# Substitutions in a nanobody designed against an ArsR/SmtB transcription factor

The starting design was a nanobody (VHH) modelled with its three binding loops against an ArsR/SmtB family transcription factor from Actinomycetes. All structures were predicted, and the binding outcomes were computed from their interfaces rather than measured.

Target sequence: MANDPFAILADPVRRRILELLVGAERPAGELVKVIGDEFGIGQPAVSMQLRTLREAGCCRVRAVGSTRWYGLESAGLQGVAQWLAGLSGEPNGQSQTE

Starting nanobody: DVQLVESGGGLVQPGGSLRLSCAASGRTISIYAMGWFRQAPGKEREFVVAITAFGTTYDAVSLEGRFTISRDNAKNTVYLQINSLRPEDTAVYYCASLYGSPSDDGKIILTPLYWGQGTLVTVSS

This is the structural model for those sequences.
Amino acid sequence: MANDPFAILADPVRRRILELLVGAERPAGELVKVIGDEFGIGQPAVSMQLRTLREAGCCRVRAVGSTRWYGLESAGLQGVAQWLAGLSGEPNGQSQTE
Amino acid sequence: DVQLVESGGGLVQPGGSLRLSCAASGRTISIYAMGWFRQAPGKEREFVVAITAFGTTYDAVSLEGRFTISRDNAKNTVYLQINSLRPEDTAVYYCASLYGSPSDDGKIILTPLYWGQGTLVTVSS
């Protein structure tokens, strides 16, 4: 088990990348610029975080032309989601606002 | 989930202007593209204008730039400025949050996720 989802979510850069992917698929260059500017880090650092998320099953990537596009993949986060639901005593899967 | 509530509709004269508001709750809209659509009586809902999370705008070519979208993420609100109003602009106007994704040719497709209830704009002839 190379990637613990709790360890994945402990990093604020990775959490922010995931939040941005809730609203859209995004090109790698946009993520590098937005995340790089927000956290004061360079392209290699952002690219490493994207690779870590992909390998953990938390994002997916596809090529469109010469551009790589990232999308949210929720499968890698299901264990955390189920764990959190267990703390509240309610089964995961209820449709709720918020 | 995002809840969207439009306001600012009403009766206006041709040539006038109107500003619609769309207040969002439940989640910040800062990560979404946002859009305005309209539905005239007896017609299908049609795209009017959209703005991406980072400020790029798209508008329907047939509307000749009379419709301007803006966003204020701090207020979790989207606006539609409508200028040079014409009787054919009479419609219910809907705000929507949109999911952006690329088509195979690299164009951005904006898919509605959440809709508001609509606000009626009537332009007297």

Numbering runs sequentially along each chain rather than following an antibody scheme. The binder straddled a target loop running from Gly23 to Arg26. In CDR1, Ile31 lay against target Leu20, Val22 and Gly23 and formed a backbone hydrogen bond to Arg26, while Tyr32 covered target Gly23. In CDR2, Phe54 rested on Glu30 and Val34 of a target helix.

CDR3 followed the target loop, with Tyr99, Gly100 and Ser101 all meeting target Glu25. Binder Pro102 reached across to Arg62, Val64 and Trp69 on the target's strands, and binder Ile108 also leaned on Trp69. Each mutant was built from and compared with the best design so far, called the parent.

## 1. I31T/Y32F/G100S

Once I31T/Y32F/G100S was introduced, the predicted interaction strengthened. Thr31 kept its contacts with target Leu20 and Arg26 and added a hydrogen bond to the backbone of Glu19, which the hydrocarbon side chain of isoleucine could not supply. Phe32 covered target Val22 as well as Gly23. Ser100 retained glycine's backbone pairing with target Glu25 and extended it to Gly23.

The new hydrogen bonds plausibly anchored both loops, although no single substitution could be credited. This mutant became the parent.

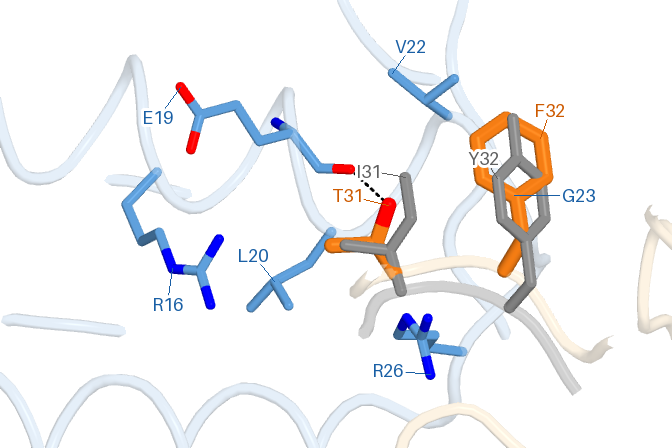
I31T and Y32F near target Glu19, Leu20, Val22 and Gly23, with old side chains gray, new ones orange and target residues blue. Each close-up shows one of several predicted models, with close polar atoms joined by dashes; the description keeps to bonds found in a majority of the models.

## 2. T31G/S100Y

The T31G/S100Y mutant was predicted to be a far worse binder than the parent. With no side chain, Gly31 gave up threonine's hydrogen bonds and its packing on target Leu20. Tyr100 kept the backbone pairing and reached target Trp69, and binder Asp104 formed a salt bridge with target Arg62. These gains apparently could not offset the lost CDR1 anchor or any cost of the bulky ring.

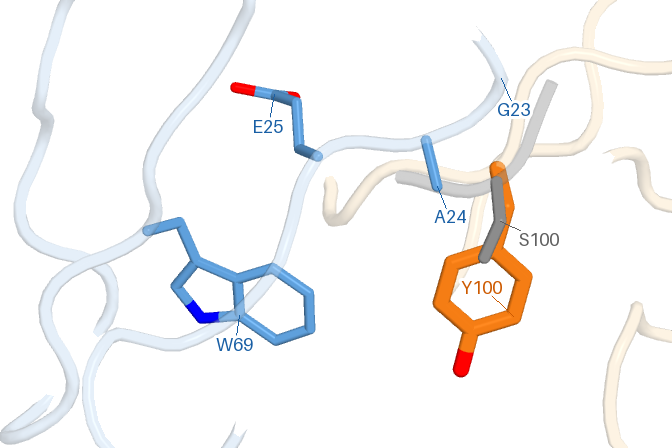
S100Y beside target Gly23, Ala24, Glu25 and Trp69.

## 3. S100H/S101R/P102Q

S100H/S101R/P102Q likely made the binder much looser, as no reliable pose was predicted. The three original CDR3 residues had all contacted target Glu25, and Pro102 had also fitted against Trp69. Enlarging both serines while removing proline's backbone constraint may have disrupted this segment's shape.

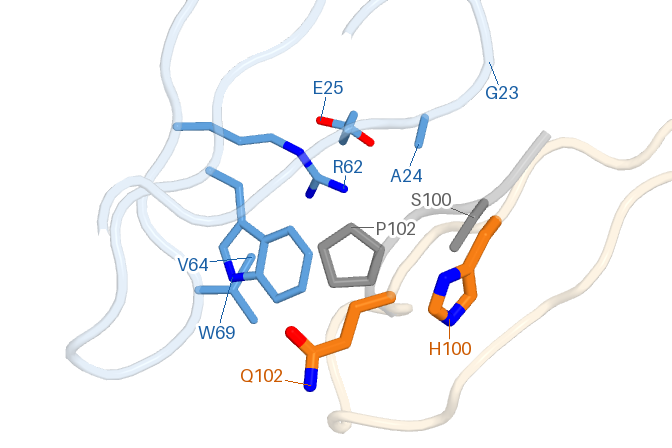
S100H and P102Q, with the mutant laid onto the parent's pose, near target Glu25, Arg62, Val64 and Trp69.

## 4. A53M/S103D

According to the prediction, A53M/S103D bound better than the parent. In CDR2, Ala53 had only grazed target Arg26, whereas the long, flexible Met53 reached the nonpolar side chain of target Leu20. Asp103 in CDR3, like the serine before it, merely brushed target Val64.

Binder Thr31 no longer packed against target Glu19, nor binder Phe54 against Arg26. The new hydrophobic contact was the most evident reason for the gain, but Asp103 may have contributed. Both substitutions were carried forward.

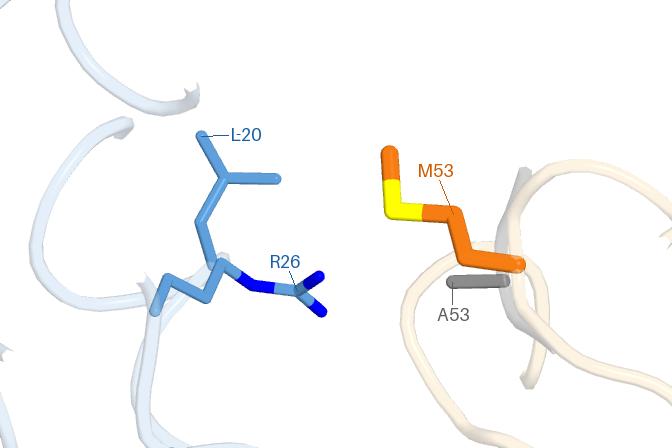
A53M beside target Leu20 and Arg26.

## 5. K107R/I109K

K107R/I109K seemed to hurt binding in the model. Neither CDR3 position touched the target consistently before or after, so the contacts did not explain the decline. An indirect effect on the loop was possible, since the two flanked binder Ile108.

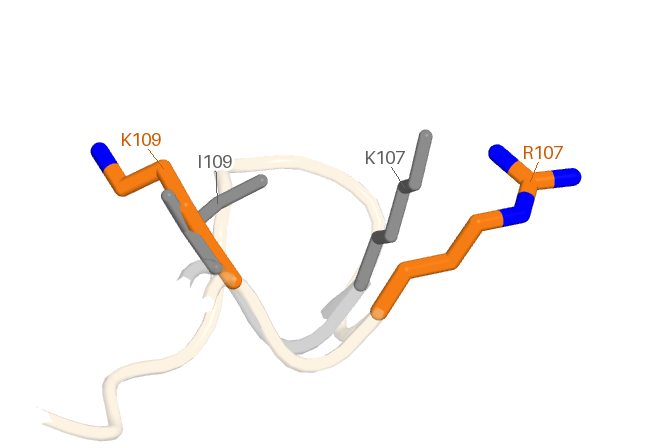
K107R and I109K, with no target residue close enough to be drawn.

## 6. T28S/A33T/G55E

When T28S/A33T/G55E was evaluated, it helped predicted binding. Positions 28 and 33 in CDR1 and 55 in CDR2 made no lasting target contact in either design, leaving the gain unexplained. Thr33 and Glu55 adjoined the binder's Phe32 and Phe54 and might have influenced their placement. This mutant became the parent.

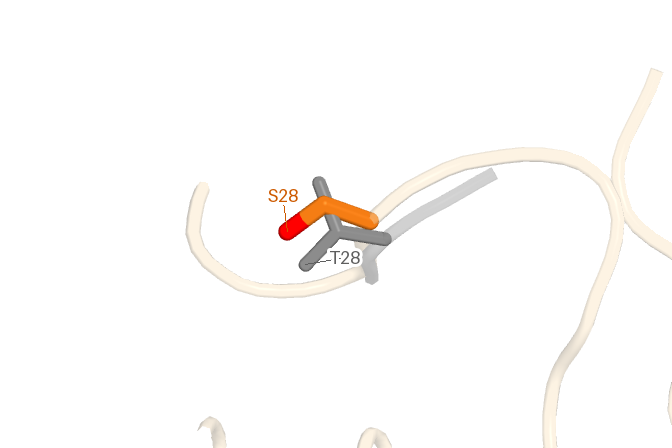
T28S, with no target residue near enough to appear.

## 7. R27K/Y99P/D103S

With R27K/Y99P/D103S in place, the predicted interaction weakened sharply, and no dependable pose remained. Binder Arg27 and Asp103 had been peripheral, but Tyr99 had lain along target Gly23, Ala24 and Glu25. Proline lacks that broad aromatic surface and restricts the backbone, making Y99P the likeliest cause.

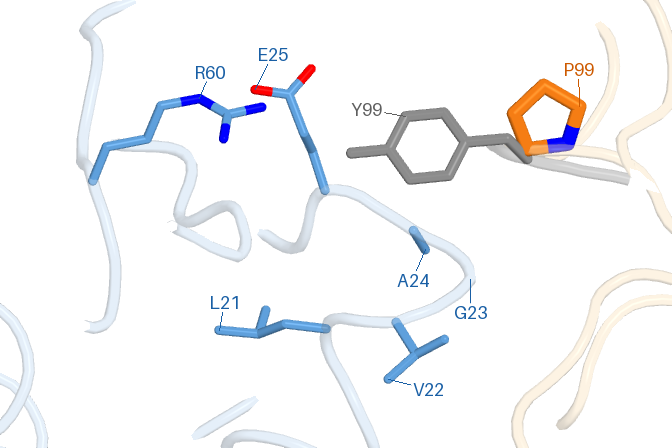
Y99P, with the mutant superimposed on the parent's pose, near target Gly23, Ala24 and Glu25.

## 8. D103N/G106D

The D103N/G106D mutant was computed to be a worse binder than the parent. Both CDR3 positions only skimmed target Val64, before and after. The contacts offered no explanation, although moving a negative charge and replacing a flexible glycine could each have altered the loop.

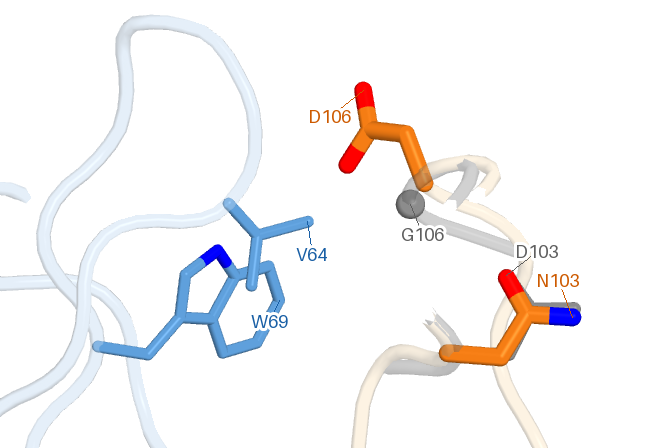
G106D and D103N near target Val64 and Trp69.

## 9. F54Y/Y99M

F54Y/Y99M was expected to loosen binding greatly, and the model could not place the binder with confidence. Tyrosine added a hydroxyl to the CDR2 ring that had rested on target Glu30 and Val34. Methionine replaced the flat CDR3 ring on the target loop with a flexible chain. Either could have been responsible, though hydrophobicity alone may not suffice at position 99.

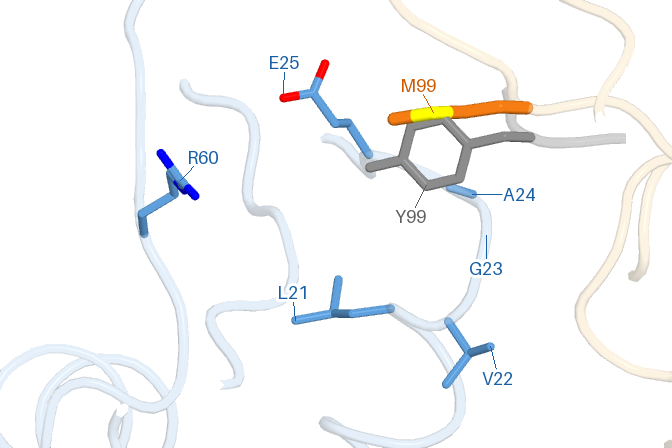
Y99M beside target Gly23, Ala24 and Glu25.

## 10. T31I/M53A/S100Q

The prediction had T31I/M53A/S100Q binding less well than the parent. Ile31 touched target Glu19 and Val22 but lost the hydrogen bond to the Glu19 backbone. Neither it nor the shortened Ala53 packed on target Leu20. Gln100 preserved the backbone pairing with target Gly23 and Glu25, so the uncovered leucine and the missing hydrogen bond were the more apparent costs.

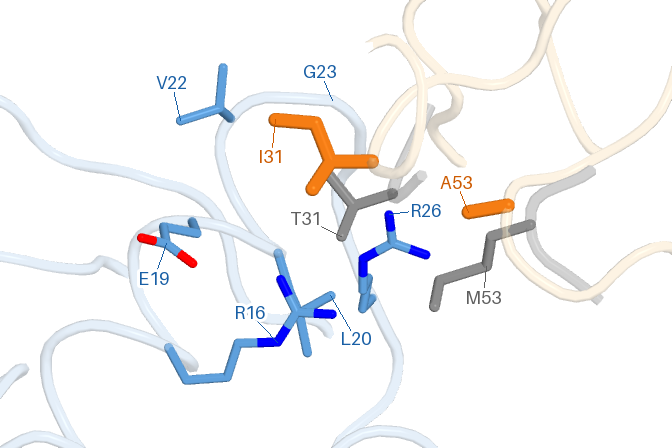
T31I and M53A around target Glu19, Leu20, Val22 and Arg26.

## 11. L98H/S100N

L98H/S100N appeared to damage modelled binding severely, leaving no trustworthy pose. Binder Leu98 had scarcely touched target Gly23, while Ser100 had bonded to the target loop through its main chain. Asparagine could in principle form the same bonds, so the two substitutions may instead have disturbed the conformation of CDR3 around Tyr99.

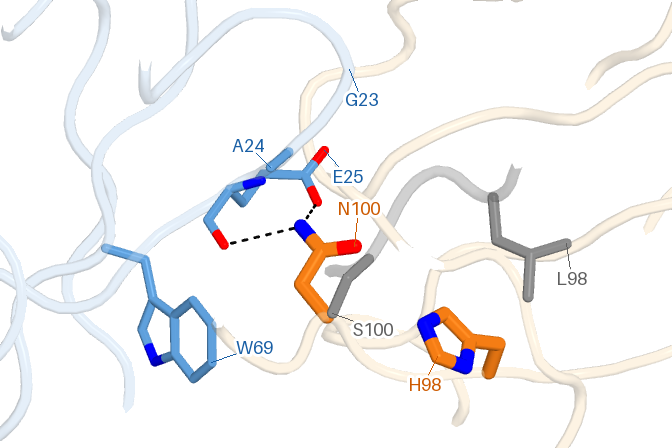
S100N and L98H near target Gly23, Ala24, Glu25 and Trp69.

## 12. F32S/M53Q/P102M

On evaluation, F32S/M53Q/P102M hurt predicted binding badly and gave no credible pose. It altered a contact in each loop. Ser32 removed the ring over target Val22 and Gly23, Gln53 replaced the nonpolar partner of target Leu20 with an amide, and Met102 removed the rigid ring beside target Trp69. Their separate effects could not be resolved.

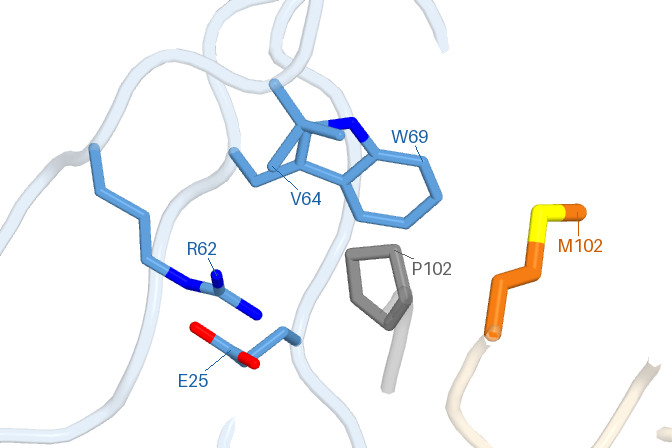
P102M, with the mutant laid onto the parent's pose, near target Glu25, Arg62, Val64 and Trp69.

## 13. F32Y/S100Y

Introducing F32Y/S100Y greatly weakened the computed interaction. Tyr32 left target Val22 and Gly23 and made only glancing contact with Arg16, Val34 and Glu38. Tyr100 held no consistent contact, and binder Ile108 came away from target Trp69.

Each tyrosine had been compatible with the original site before, Tyr32 in the starting design and Tyr100 in mutant 2. The displacement therefore probably reflected their combination or the surrounding sequence.

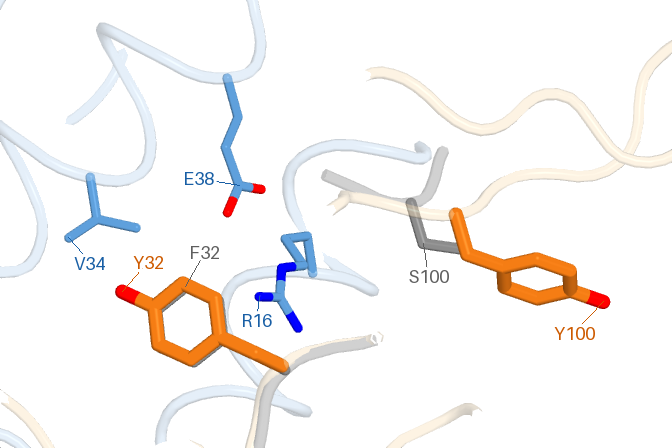
S100Y and F32Y, with the parent laid onto the new pose, shown with target Arg16, Val34 and Glu38.

## 14. F32Y/S100G/D103S

F32Y/S100G/D103S, which restored three starting residues, was predicted to be a much poorer binder than the parent. Yet Tyr32 still covered target Val22 and Gly23, Gly100 kept both backbone bonds, and Ser103 still grazed target Val64. Binder Tyr99 even gained a hydrogen bond to the backbone of target Glu25. The contacts did not account for the loss, though glycine's flexibility may have made CDR3 costlier to order.

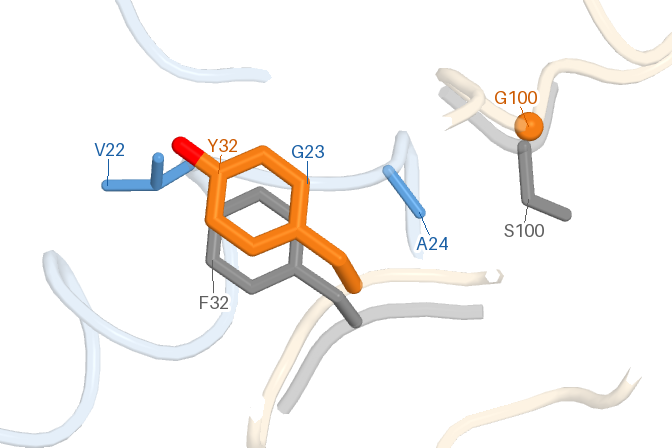
S100G and F32Y beside target Val22, Gly23 and Ala24.

## 15. S30D/F32M/Y99T

S30D/F32M/Y99T probably made the binder far looser, with no convincing pose predicted. Binder Ser30 had made no sustained contact, but Phe32 and Tyr99 had both lain over target Gly23. Because glycine leaves the backbone exposed, it suits a flat ring as a partner. Methionine and threonine presumably could not provide the same cover.

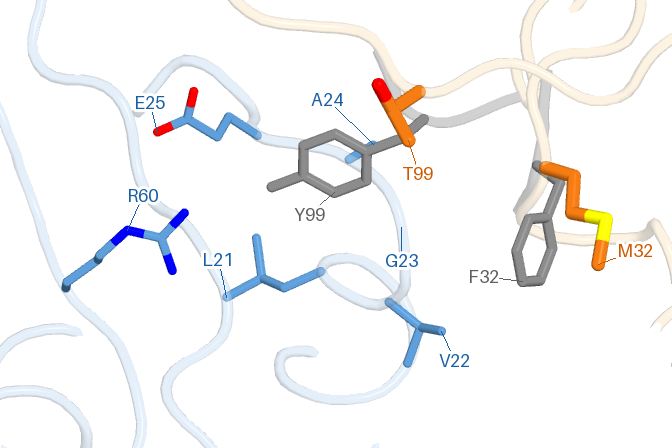
Y99T and F32M near target Val22, Gly23, Ala24 and Glu25.

## 16. T31I/F54V

According to the model, T31I/F54V bound worse than the parent. Ile31 packed against target Glu19, Leu20 and Val22 but again lacked the hydrogen bond to Glu19. The smaller Val54 lost target Glu30 and only just reached Val34. Binder Met53 picked up contacts with target Arg26 and Val34, and binder Tyr99 with target Val22, but this extra packing apparently did not compensate.

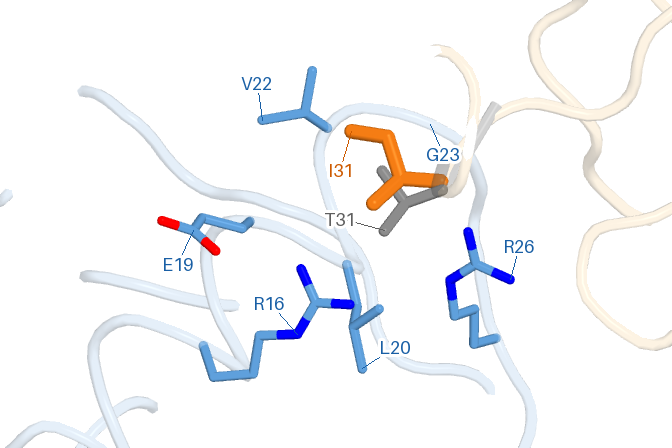
T31I among target Glu19, Leu20, Val22 and Arg26.

## 17. S30W/S101N/P102W

S30W/S101N/P102W seemed very harmful to predicted binding, and no reliable pose emerged. Trp30 added bulk at a CDR1 position that had not engaged the target. In CDR3, Ser101 and Pro102 had sat against target Glu25, with the proline also meeting Arg62 and Trp69. As in mutants 3 and 12, losing this compact, rigid residue may have unsettled the loop.

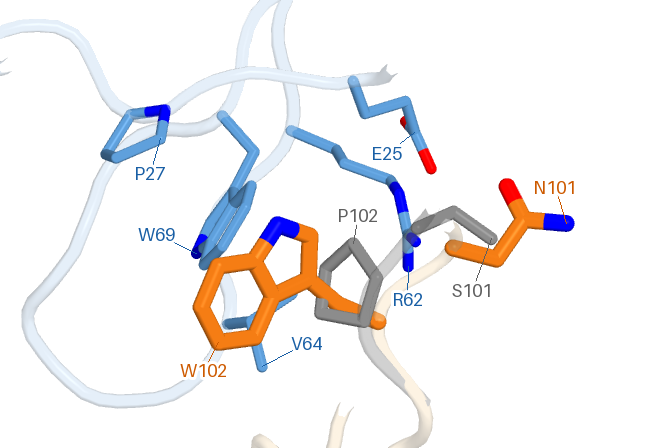
P102W and S101N, with the mutant superimposed on the parent's pose, near target Glu25, Arg62, Val64 and Trp69.

## 18. T31I/M53D/S100W

Evaluation of T31I/M53D/S100W showed a large drop in predicted binding. The pose shifted, and Ile31 touched only target Val22. Asp53 traded the packing on target Leu20 for a salt bridge with Arg26. Trp100 kept the backbone pairing and reached target Trp69, but binder Ile108 lost that contact, and binder Phe54 left target Val34. The new interactions seemed to come at the expense of the wider fit.

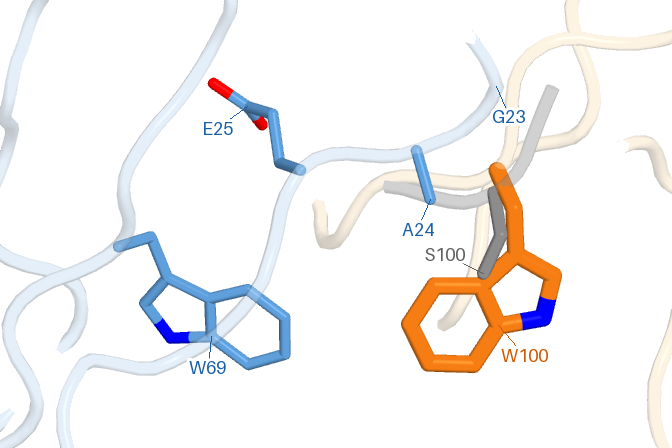
S100W beside target Gly23, Ala24, Glu25 and Trp69.

## 19. R27H/T31D/G106Y

Once R27H/T31D/G106Y was introduced, the modelled interaction became much weaker. Asp31 formed a salt bridge with target Arg16, but it lost the hydrogen bond to Glu19 and placed a negative charge near that glutamate, where repulsion may have offset the gain. His27 lost arginine's faint contact with target Val22. Tyr106 packed on target Val64 and Gly65, while binder Ile108 parted from target Trp69.

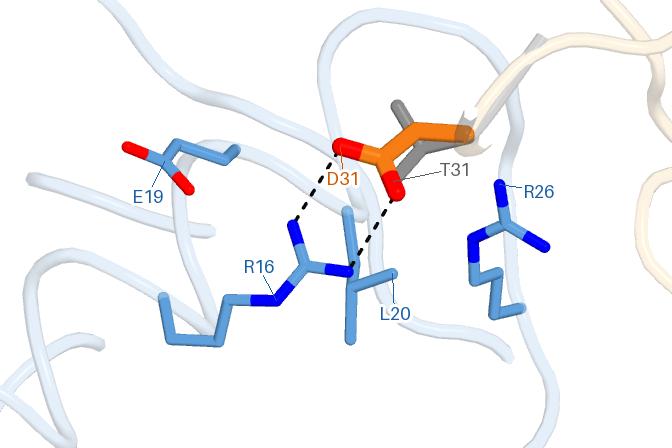
T31D among target Arg16, Glu19, Leu20 and Arg26.

## The final design

The best design overall was mutant 6, which combined I31T/Y32F/G100S, A53M/S103D and T28S/A33T/G55E. It was predicted to bind far better than the starting design, with a confidently modelled interface.

Final nanobody: DVQLVESGGGLVQPGGSLRLSCAASGRSISTFTMGWFRQAPGKEREFVVAITMFETTYDAVSLEGRFTISRDNAKNTVYLQINSLRPEDTAVYYCASLYSSPDDDGKIILTPLYWGQGTLVTVSS

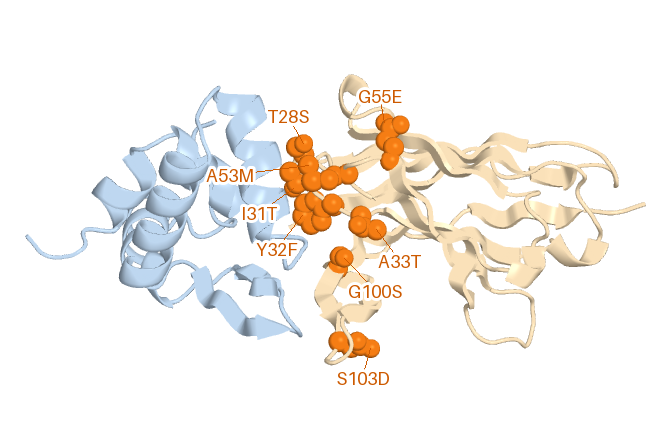
The final complex, with the target pale blue, the binder pale orange and side chains that differ from the start shown as orange spheres.

## What the target wants from a binder

The predictions favored a binder that covered the target's Gly23 to Glu25 segment with aromatic rings and paired with its backbone. Binder Phe32 and Tyr99 supplied the rings, and the small Ser100 supplied the main-chain hydrogen bonds. Ser101 and the rigid Pro102 continued along target Glu25, while Pro102 and Ile108 met target Trp69.

On the target's helices, the predictions favored a small hydroxyl-bearing residue at binder position 31, where threonine bonded to the Glu19 backbone and packed on Leu20. They also favored a long nonpolar side chain at position 53 to reach Leu20, and phenylalanine at position 54 against Glu30 and Val34.

Mutants fared poorly in the model when they removed these rings, replaced Pro102, put glycine or a larger residue at position 100, or brought an acidic side chain near target Glu19. None that gained a salt bridge improved on its parent. Since every mutant carried several substitutions, these preferences are inferences about combinations, and positions without target contacts could not be assumed neutral.